User: The target is a fimbrial protein from Enterobacterales.

Target sequence: MSDDDTQKKIYLSGLRFSSIETLGRSDMQPFKLDIMDCSTMALNKTIKITLNTQNIETHNGINYLKTTGESNVLLALTDSRGKELELNTTIDVSTVTESGKGSVNTLLFGVYAQKPFSTRLKTGGFSSTVTFNLDYQ

Starting nanobody, numbered sequentially along the chain: QVQLVESGGGLVQSGDSLRLSCTASGRIFSIALMGWYRQAPGKRRELVADIYNYGNTDYADSVKGRFTISRDNTKDTVYLQMNSLKPEDTAVYYCNAFVFGEPPGYWGKGTQVTVSS

Predicted complex (target, then binder):
């Protein structure tokens, strides 16, 4: 199921700027995406995701989302185990385990805020946007 | 492994309240979020409410202002307080939990809520 026009807002209400300053990053916050009523033809297929954005900063092989707003934190998106996700590349994230009317296939991800690498940390509000595409193989 | 036990369903009148509970056992310190879905006969399963380990909550629009999800911070137990129940809330309510590092998530067996007019 492609979801190019769907938007999901994720609020990072558990962040501690003191932790970002002291430890270099925040704790990971989970978030989920529900795929409802997946096609019966998709059962047992691999769920693939591409996370598209132009606003990235890469450091030591990790892609971070740049943010806008008063803060200059970077954001890392992760899988359910805390492993940072590749951006702008198709990755395998799960398998369709239920299909048809009433089915729910849930993808669990994480996000954490990263202290900027080349500038002083600024506190305040921030946001970032990424477009995702789902596919099945 | 996580086991989920739901309770609190039943038959009530329109306008009544019910409180559902769901207790997780097993690897309870790793749970990322817990929540409730519901499914009425002939309808899609839909999210009702969930609560993340940081305390954030989400609600379906159809229940906002009437239902409240909460958790007992001494246990991995979540509650769904359902006020001002309507016949349209009639469904099987399923508890759901997701554990860090363990996709897929866990589902309870469901509890029936029936609201008569």
């Amino acid at each position: 199921m492609s979801d190019d026009d769907t938007q999901k807002k994720i609020y990072l209400s558990g962040l501690r700027f003191s932790s970002i300053e002291t430890l270099g990053r925040s704790d990971m916050q989970p978030f989920k995406l529900d795929i409802m009523d997946c096609s019966t033809m998709a059962l047992n297929k691999t769920i693939k995701i591409t996370l598209n954005t132009q606003n990235i900063e890469t450091h030591n092989g990790i892609n971070y989302l740049k943010t806008t707003g008063e803060s200059n934190v970077l954001l890392a998106l992760t899988d359910s185990r805390g492993k940072e996700l590749e951006l702008n590349t198709t990755i395998d994230v799960s398998t369709v385990t239920e299909s048809g009317k009433g089915s729910v296939n849930t993808l669990l991800f994480g996000v954490y805020a990263q202290k900027p690498f080349s500038t002083r940390l600024k506190t305040g509000g921030f946001s970032s946007t990424v477009t995702f595409n789902l596919d099945y193989q | 492994q996580v086991q989920l036990v739901e309770s609190g369903g039943g038959l009530v009148q329109s306008g009544d309240s019910l409180r559902l509970s769901c207790t997780a056992s097993g690897r309870i310190f790793s749970i990322a979020l817990m929540g409730w879905y519901r499914q009425a006969p002939g309808k899609r399963r839909e999210l009702v409410a969930d609560i993340y380990n940081y305390g954030n909550t989400d609600y379906a629009d159809s229940v906002k202002g009437r239902f409240t999800i909460s958790r007992d911070n001494t246990k991995d137990t979540v509650y769904l307080q359902m006020n001002s129940l309507k016949p349209e809330d009639t469904a099987v309510y399923y508890c759901n939990a997701f554990v860090f590092g363990e996709p897929p998530g866990y589902w309870g067996k469901g509890t029936q809520v029936t609201v008569s007019s």

All structures and binding outcomes here are predictions, with no experiment behind them.

How does the first candidate, V99S/F100W in CDR3, fare?

Advisor: It is predicted to bind far better and becomes the best design so far. The binder's F100 rests against only target M28 and P30, whereas W100 also reaches Q29, S80, L108, F109 and G110. Position 99 grazes target L108 as either valine or serine. The larger indole probably fills this mostly nonpolar patch more completely, though the paired edits prevent crediting either alone.

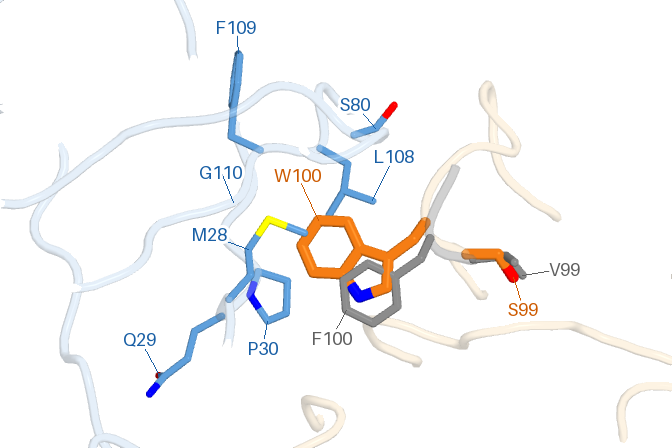
V99S/F100W near target M28, Q29, P30, S80, L108, F109 and G110, with old side chains gray, new ones orange and target residues blue. In every panel, a dashed line is a polar contact in that particular model; only those that persist from model to model count as bonds in the text.

User: What about Y52L in CDR2?

Advisor: This candidate is far inferior by the score, so Y52 stays. The tyrosine lies against target P30, and aromatic rings often pair well with proline. With leucine, the complex cannot be modelled reliably, so blaming the lost ring is only an inference.

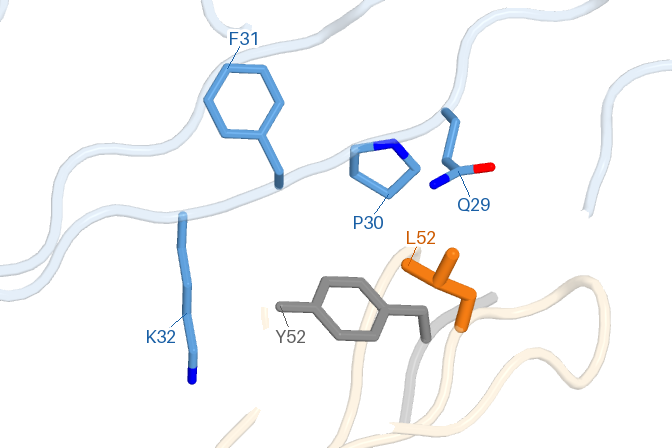
Y52L with target Q29, P30, F31 and K32.

User: What does G101Q do in CDR3?

Advisor: It is computed to be unfavorable and is dropped. The backbone of binder G101 forms hydrogen bonds with the target's S80 backbone and with R81, while glutamine holds no consistent contact. Glycine may permit a loop shape that a residue with a side chain adopts less easily.

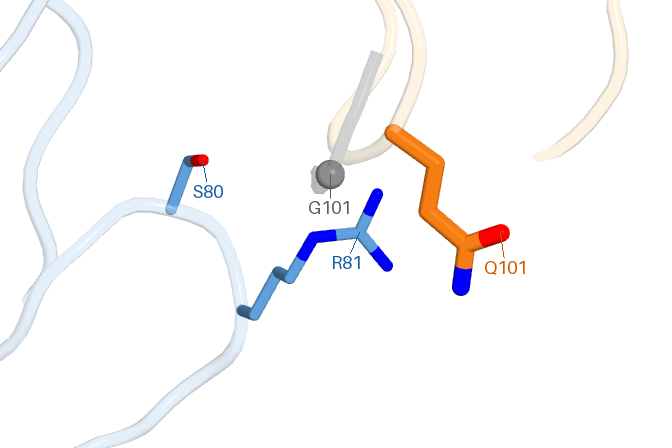
G101Q beside target S80 and R81.

User: And a smaller side chain there, G101S?

Advisor: This too is predicted to bind worse, and G101 remains. Serine likewise loses the bonds to target S80 and R81, although binder Y52 gains contact with target F31. That even a small side chain does this suggests the position depends on glycine's backbone freedom or its minimal size.

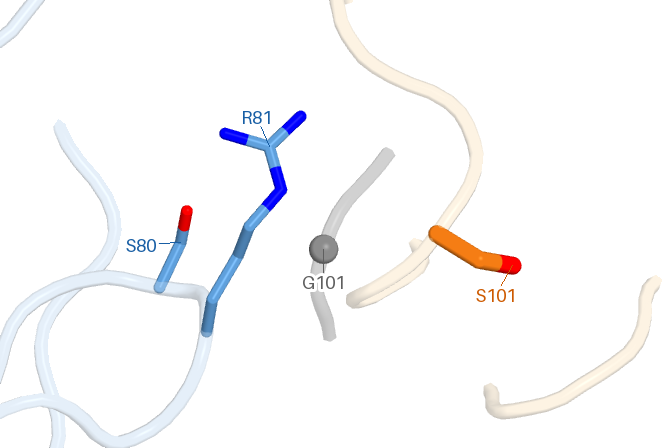
G101S beside target S80 and R81.

User: How does N56R in CDR2 compare?

Advisor: It is about level by the score and is not kept. Binder N56 only brushes target S13. The longer arginine reaches target Y11, lying against it and hydrogen bonding to its backbone, and binder Y52 picks up target F31. The cost of ordering a flexible side chain may cancel these gains.

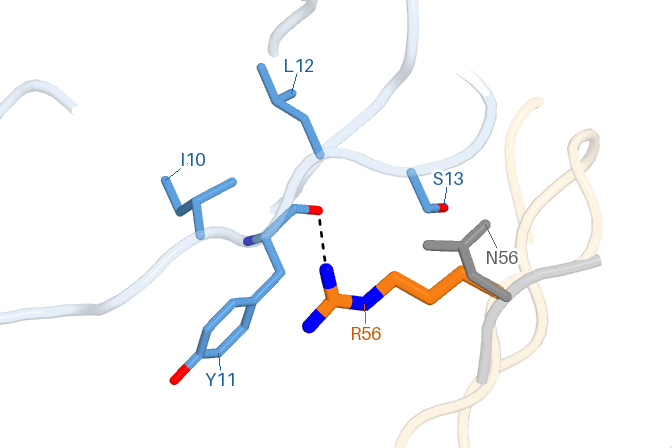
N56R with target I10, Y11, L12 and S13.

User: What happens with Y52H?

Advisor: The candidate is expected to be a weaker binder, so tyrosine is retained. Histidine still meets target P30. Elsewhere, binder L33 gains target P30 and binder R44 gains target M36, while binder R45 loses target G102. These shifts do not clearly explain the result, but the smaller, more polar ring may cover the proline less well.

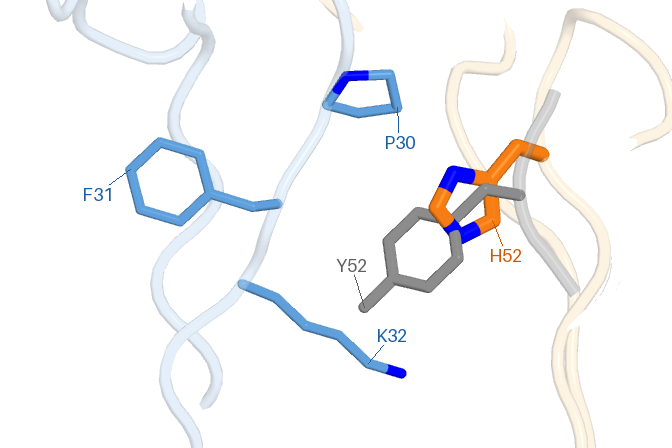
Y52H with target P30, F31 and K32.

User: How about L33I in CDR1?

Advisor: It is predicted to bind better and joins V99S/F100W in the best design so far. Leucine contacts only target K32, whereas isoleucine also touches P30, F31 and L108. Binder F98 gains contact with target K32 as well. The two side chains are equal in size and similarly hydrophobic, so branching closer to the backbone seems to suit these target strands.

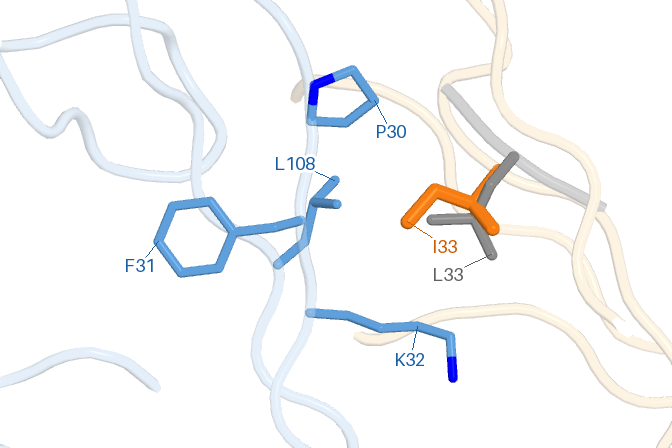
L33I with target P30, F31, K32 and L108.

User: What comes of E102D in CDR3?

Advisor: Predicted binding is essentially unchanged, and E102 stays. Glutamate has no persistent partner here, and aspartate merely skims target R81, while binder Y54 loses contact with target D27. Shortening the acid keeps its charge without producing a salt bridge.

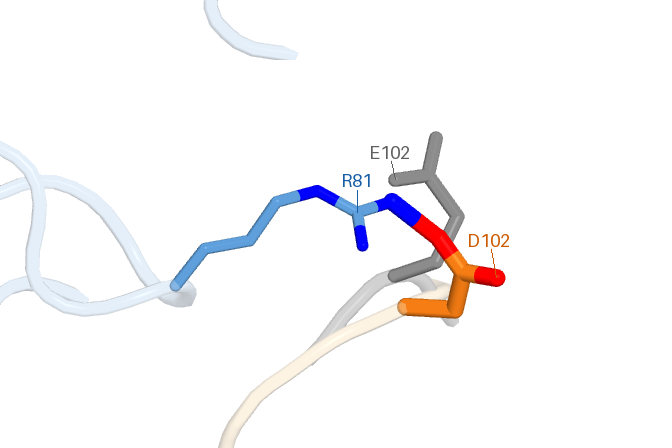
E102D near target R81.

User: What is the effect of W100L?

Advisor: It is inferior by the score and is set aside. Of the broad target patch under the tryptophan, leucine keeps only M28. Binder A32 and I33 also lose target L108, and binder N53 loses target P30. Hydrophobic character alone appears insufficient without the reach of a wide, flat ring.

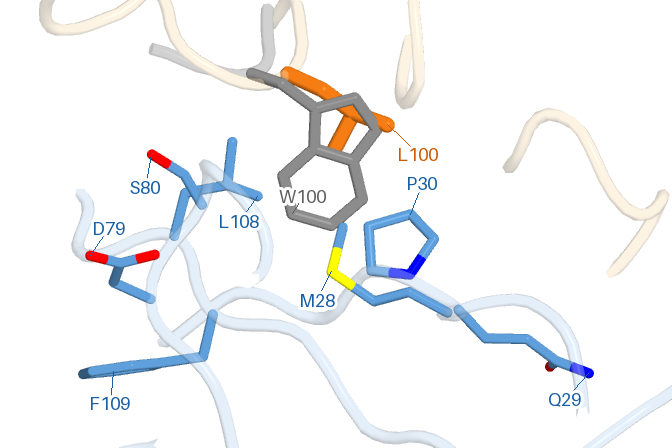
W100L with target M28, Q29, P30, D79, S80, L108 and F109.

User: And W100S?

Advisor: This candidate is predicted to bind far worse, so W100 is kept. Serine gives up the tryptophan's contacts except for a glancing touch on target S80. Binder A32 loses target L108, and binder Y54 loses both its contact with target D27 and its hydrogen bond to the target's M28 backbone. Together with leucine, this suggests that the less nonpolar surface position 100 offers, the more the interface suffers.

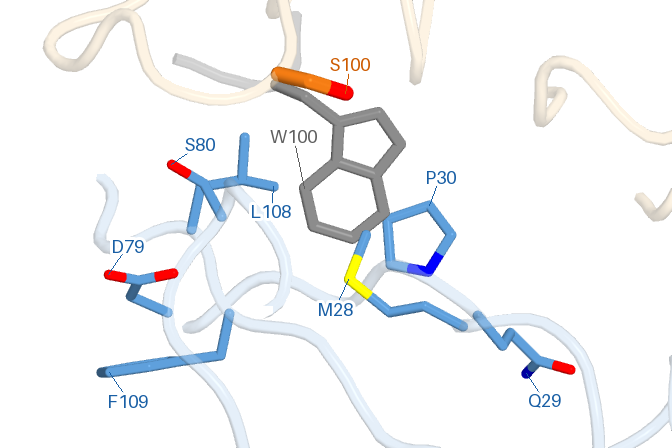
W100S with target M28, Q29, P30, D79, S80, L108 and F109.

User: How does F98L in CDR3 turn out?

Advisor: It is computed to be favorable and is carried forward. Leucine retains the phenylalanine's contacts with target K32 and T106 and adds L108. Further along the loop, binder P103 meets target S94 and binder P104 meets target T97. In exchange, binder G42 loses its hydrogen bond to target K101, and binder R45 and W100 part from target G102 and Q29, respectively. A less bulky hydrophobic residue may let CDR3 settle closer to the strands.

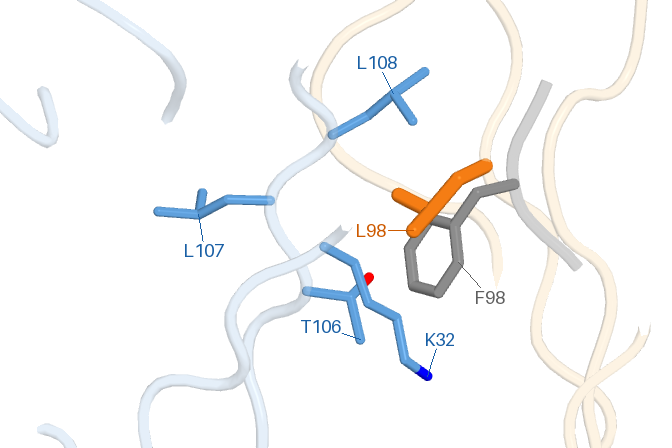
F98L with target K32, T106, L107 and L108.

User: What about N56S/G105D, spanning CDR2 and CDR3?

Advisor: The pair is computed to be neutral and is not adopted. Serine loses the hydrogen bond that binder N56 now makes to target S13, while aspartate bonds to target T106, which glycine hardly reaches. New polar contacts include a salt bridge from binder E102 to target R81, but binder P103 and P104 leave target S94 and T97. Gains and losses may simply balance.

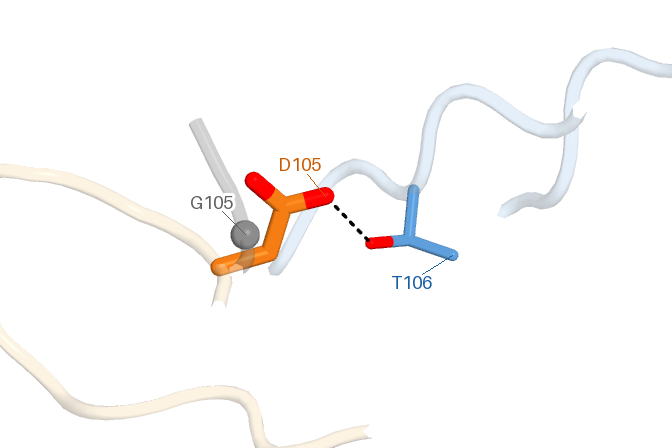
G105D beside target T106.

User: How does L98N/G105N fare?

Advisor: It is expected to be a weaker binder, and neither edit is kept. Binder N98 hydrogen bonds to target K32 and still touches L108, but gives up T106, which binder N105 now contacts. Despite some gains elsewhere, binder A32 and I33 both lose target L108. A polar amide may disturb that hydrophobic cluster, though the two edits cannot be separated.

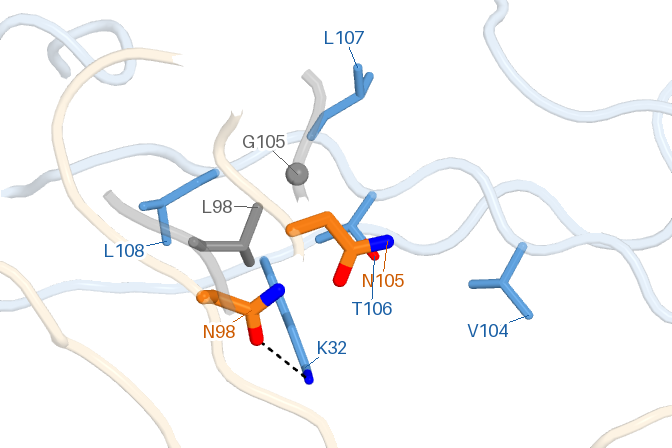
L98N/G105N with target K32, V104, T106, L107 and L108.

User: What does Y54R/L98P give?

Advisor: It is inferior by the score and is discarded. Arginine keeps the tyrosine's contact with target Q29 but loses P30. Proline touches the same target residues as leucine, and binder S99 gains a backbone hydrogen bond with target L108. However, binder W100 trades target M28, P30 and S80 for D79 and L85. That shift could be the cost, and either edit might cause it.

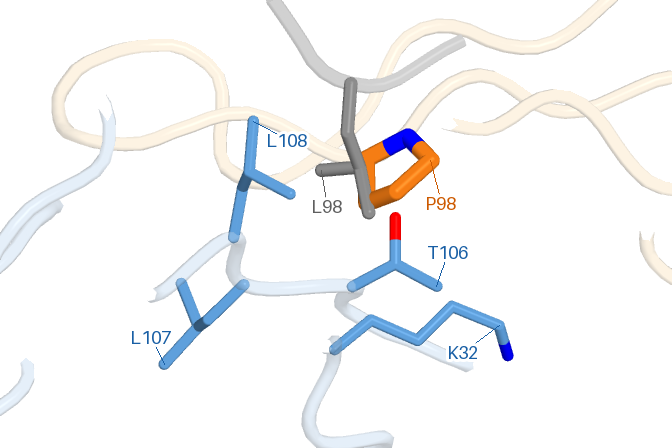
L98P with target K32, T106, L107 and L108.

User: And N96Y/L98N, both in CDR3?

Advisor: The combination is predicted to bind worse, leaving the best design so far unchanged. Binder N96 hydrogen bonds to target T106, whereas tyrosine leans on target K32 instead. Binder N98 takes over bonding to T106 and keeps target L108, but lacks leucine's close fit against target K32 and T106. Lost nonpolar contact is a plausible cause, although L98N is not seen on its own.

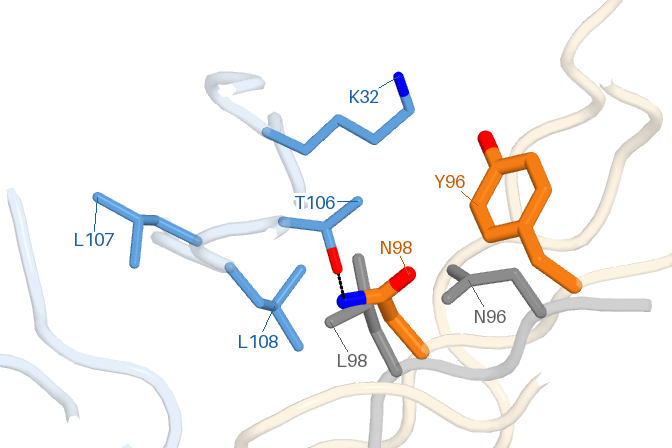
N96Y/L98N with target K32, T106, L107 and L108.

User: What happens with S99Y?

Advisor: It is computed to be strongly unfavorable, so S99 stays. Both side chains make only marginal contact with target L108. Binder Y52 gains contacts with target F31 and K32, but binder A32 loses target P30 and L108, and binder I33 loses target F31. The bulky ring may displace CDR1 while adding almost nothing to the interface itself.

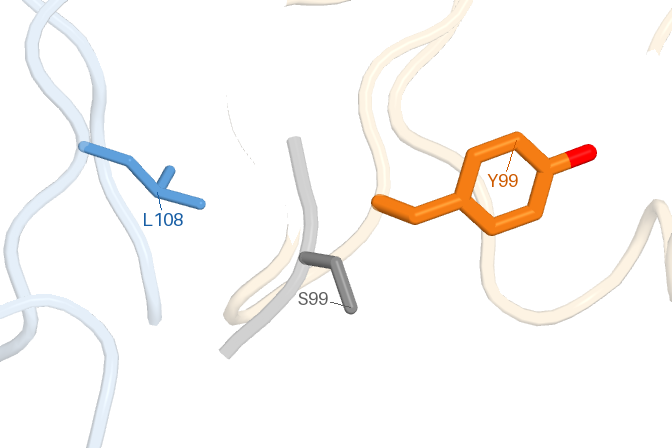
S99Y near target L108.

User: How does Y54F in CDR2 compare?

Advisor: It is expected to bind about equally well and is not carried forward. Either ring rests on target Q29 and P30, and binder R44 gains some contact with target D37. The tyrosine's hydroxyl therefore seems dispensable in this design.

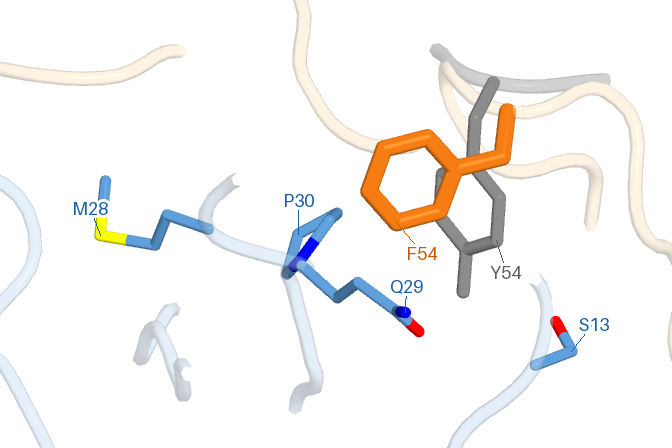
Y54F with target S13, M28, Q29 and P30.

User: What about P104I in CDR3?

Advisor: It is superior by the score and is kept. Proline touches only target T97, while isoleucine extends to N105 and L107 too. Binder W100 regains target Q29, binder P103 adds target V93, and the binder's E102 backbone hydrogen bonds to target S80, although binder I33 loses target L108. A larger hydrophobic side chain and a freer backbone may both help the loop lie along the strand.

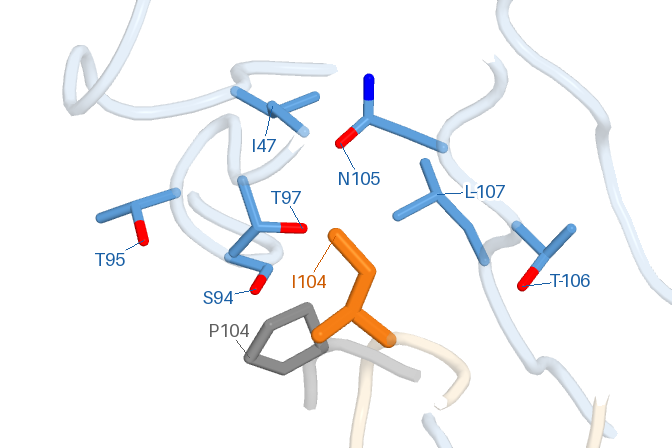
P104I with target I47, S94, T95, T97, N105, T106 and L107.

User: Which design is best overall?

Advisor: The one carrying L33I/F98L/V99S/F100W/P104I. It is predicted to bind far better than the starting nanobody, and its interface is modelled with confidence.

Final sequence: QVQLVESGGGLVQSGDSLRLSCTASGRIFSIAIMGWYRQAPGKRRELVADIYNYGNTDYADSVKGRFTISRDNTKDTVYLQMNSLKPEDTAVYYCNALSWGEPIGYWGKGTQVTVSS

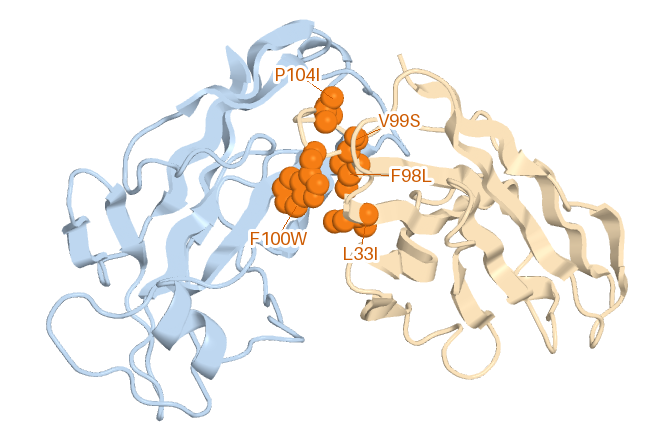
The whole final complex, with the target pale blue, the binder pale orange and side chains that differ from the start as orange spheres.

User: What does this target want from a binder?

Advisor: The predictions favor closely fitted nonpolar side chains over the target strands bearing P30 and L108. On the binder, that means a broad tryptophan at 100, isoleucine at 33 and 104, and leucine rather than phenylalanine at 98. Against target P30, binder position 52 prefers tyrosine, while 54 accepts tyrosine or phenylalanine.

Polar contacts surround this core in the model. Binder D50 and R44 form salt bridges with target K32 and D37, respectively, and binder Y37 hydrogen bonds to target K32 and D34, though no edit tests these. Binder N96 bonds to target T106, and the backbones of binder G101, P103 and G105 pair with those of target S80, L108 and T106.

The predictions argue against shrinking binder W100, replacing G101, putting leucine or histidine at 52, or placing a bulky ring at 99. Asparagine and proline at 98 are also suspect, but only from paired edits. The polar edits at binder 56 and 102 bring no computed gain, so an extra hydrogen bond alone is little reason to expect stronger binding.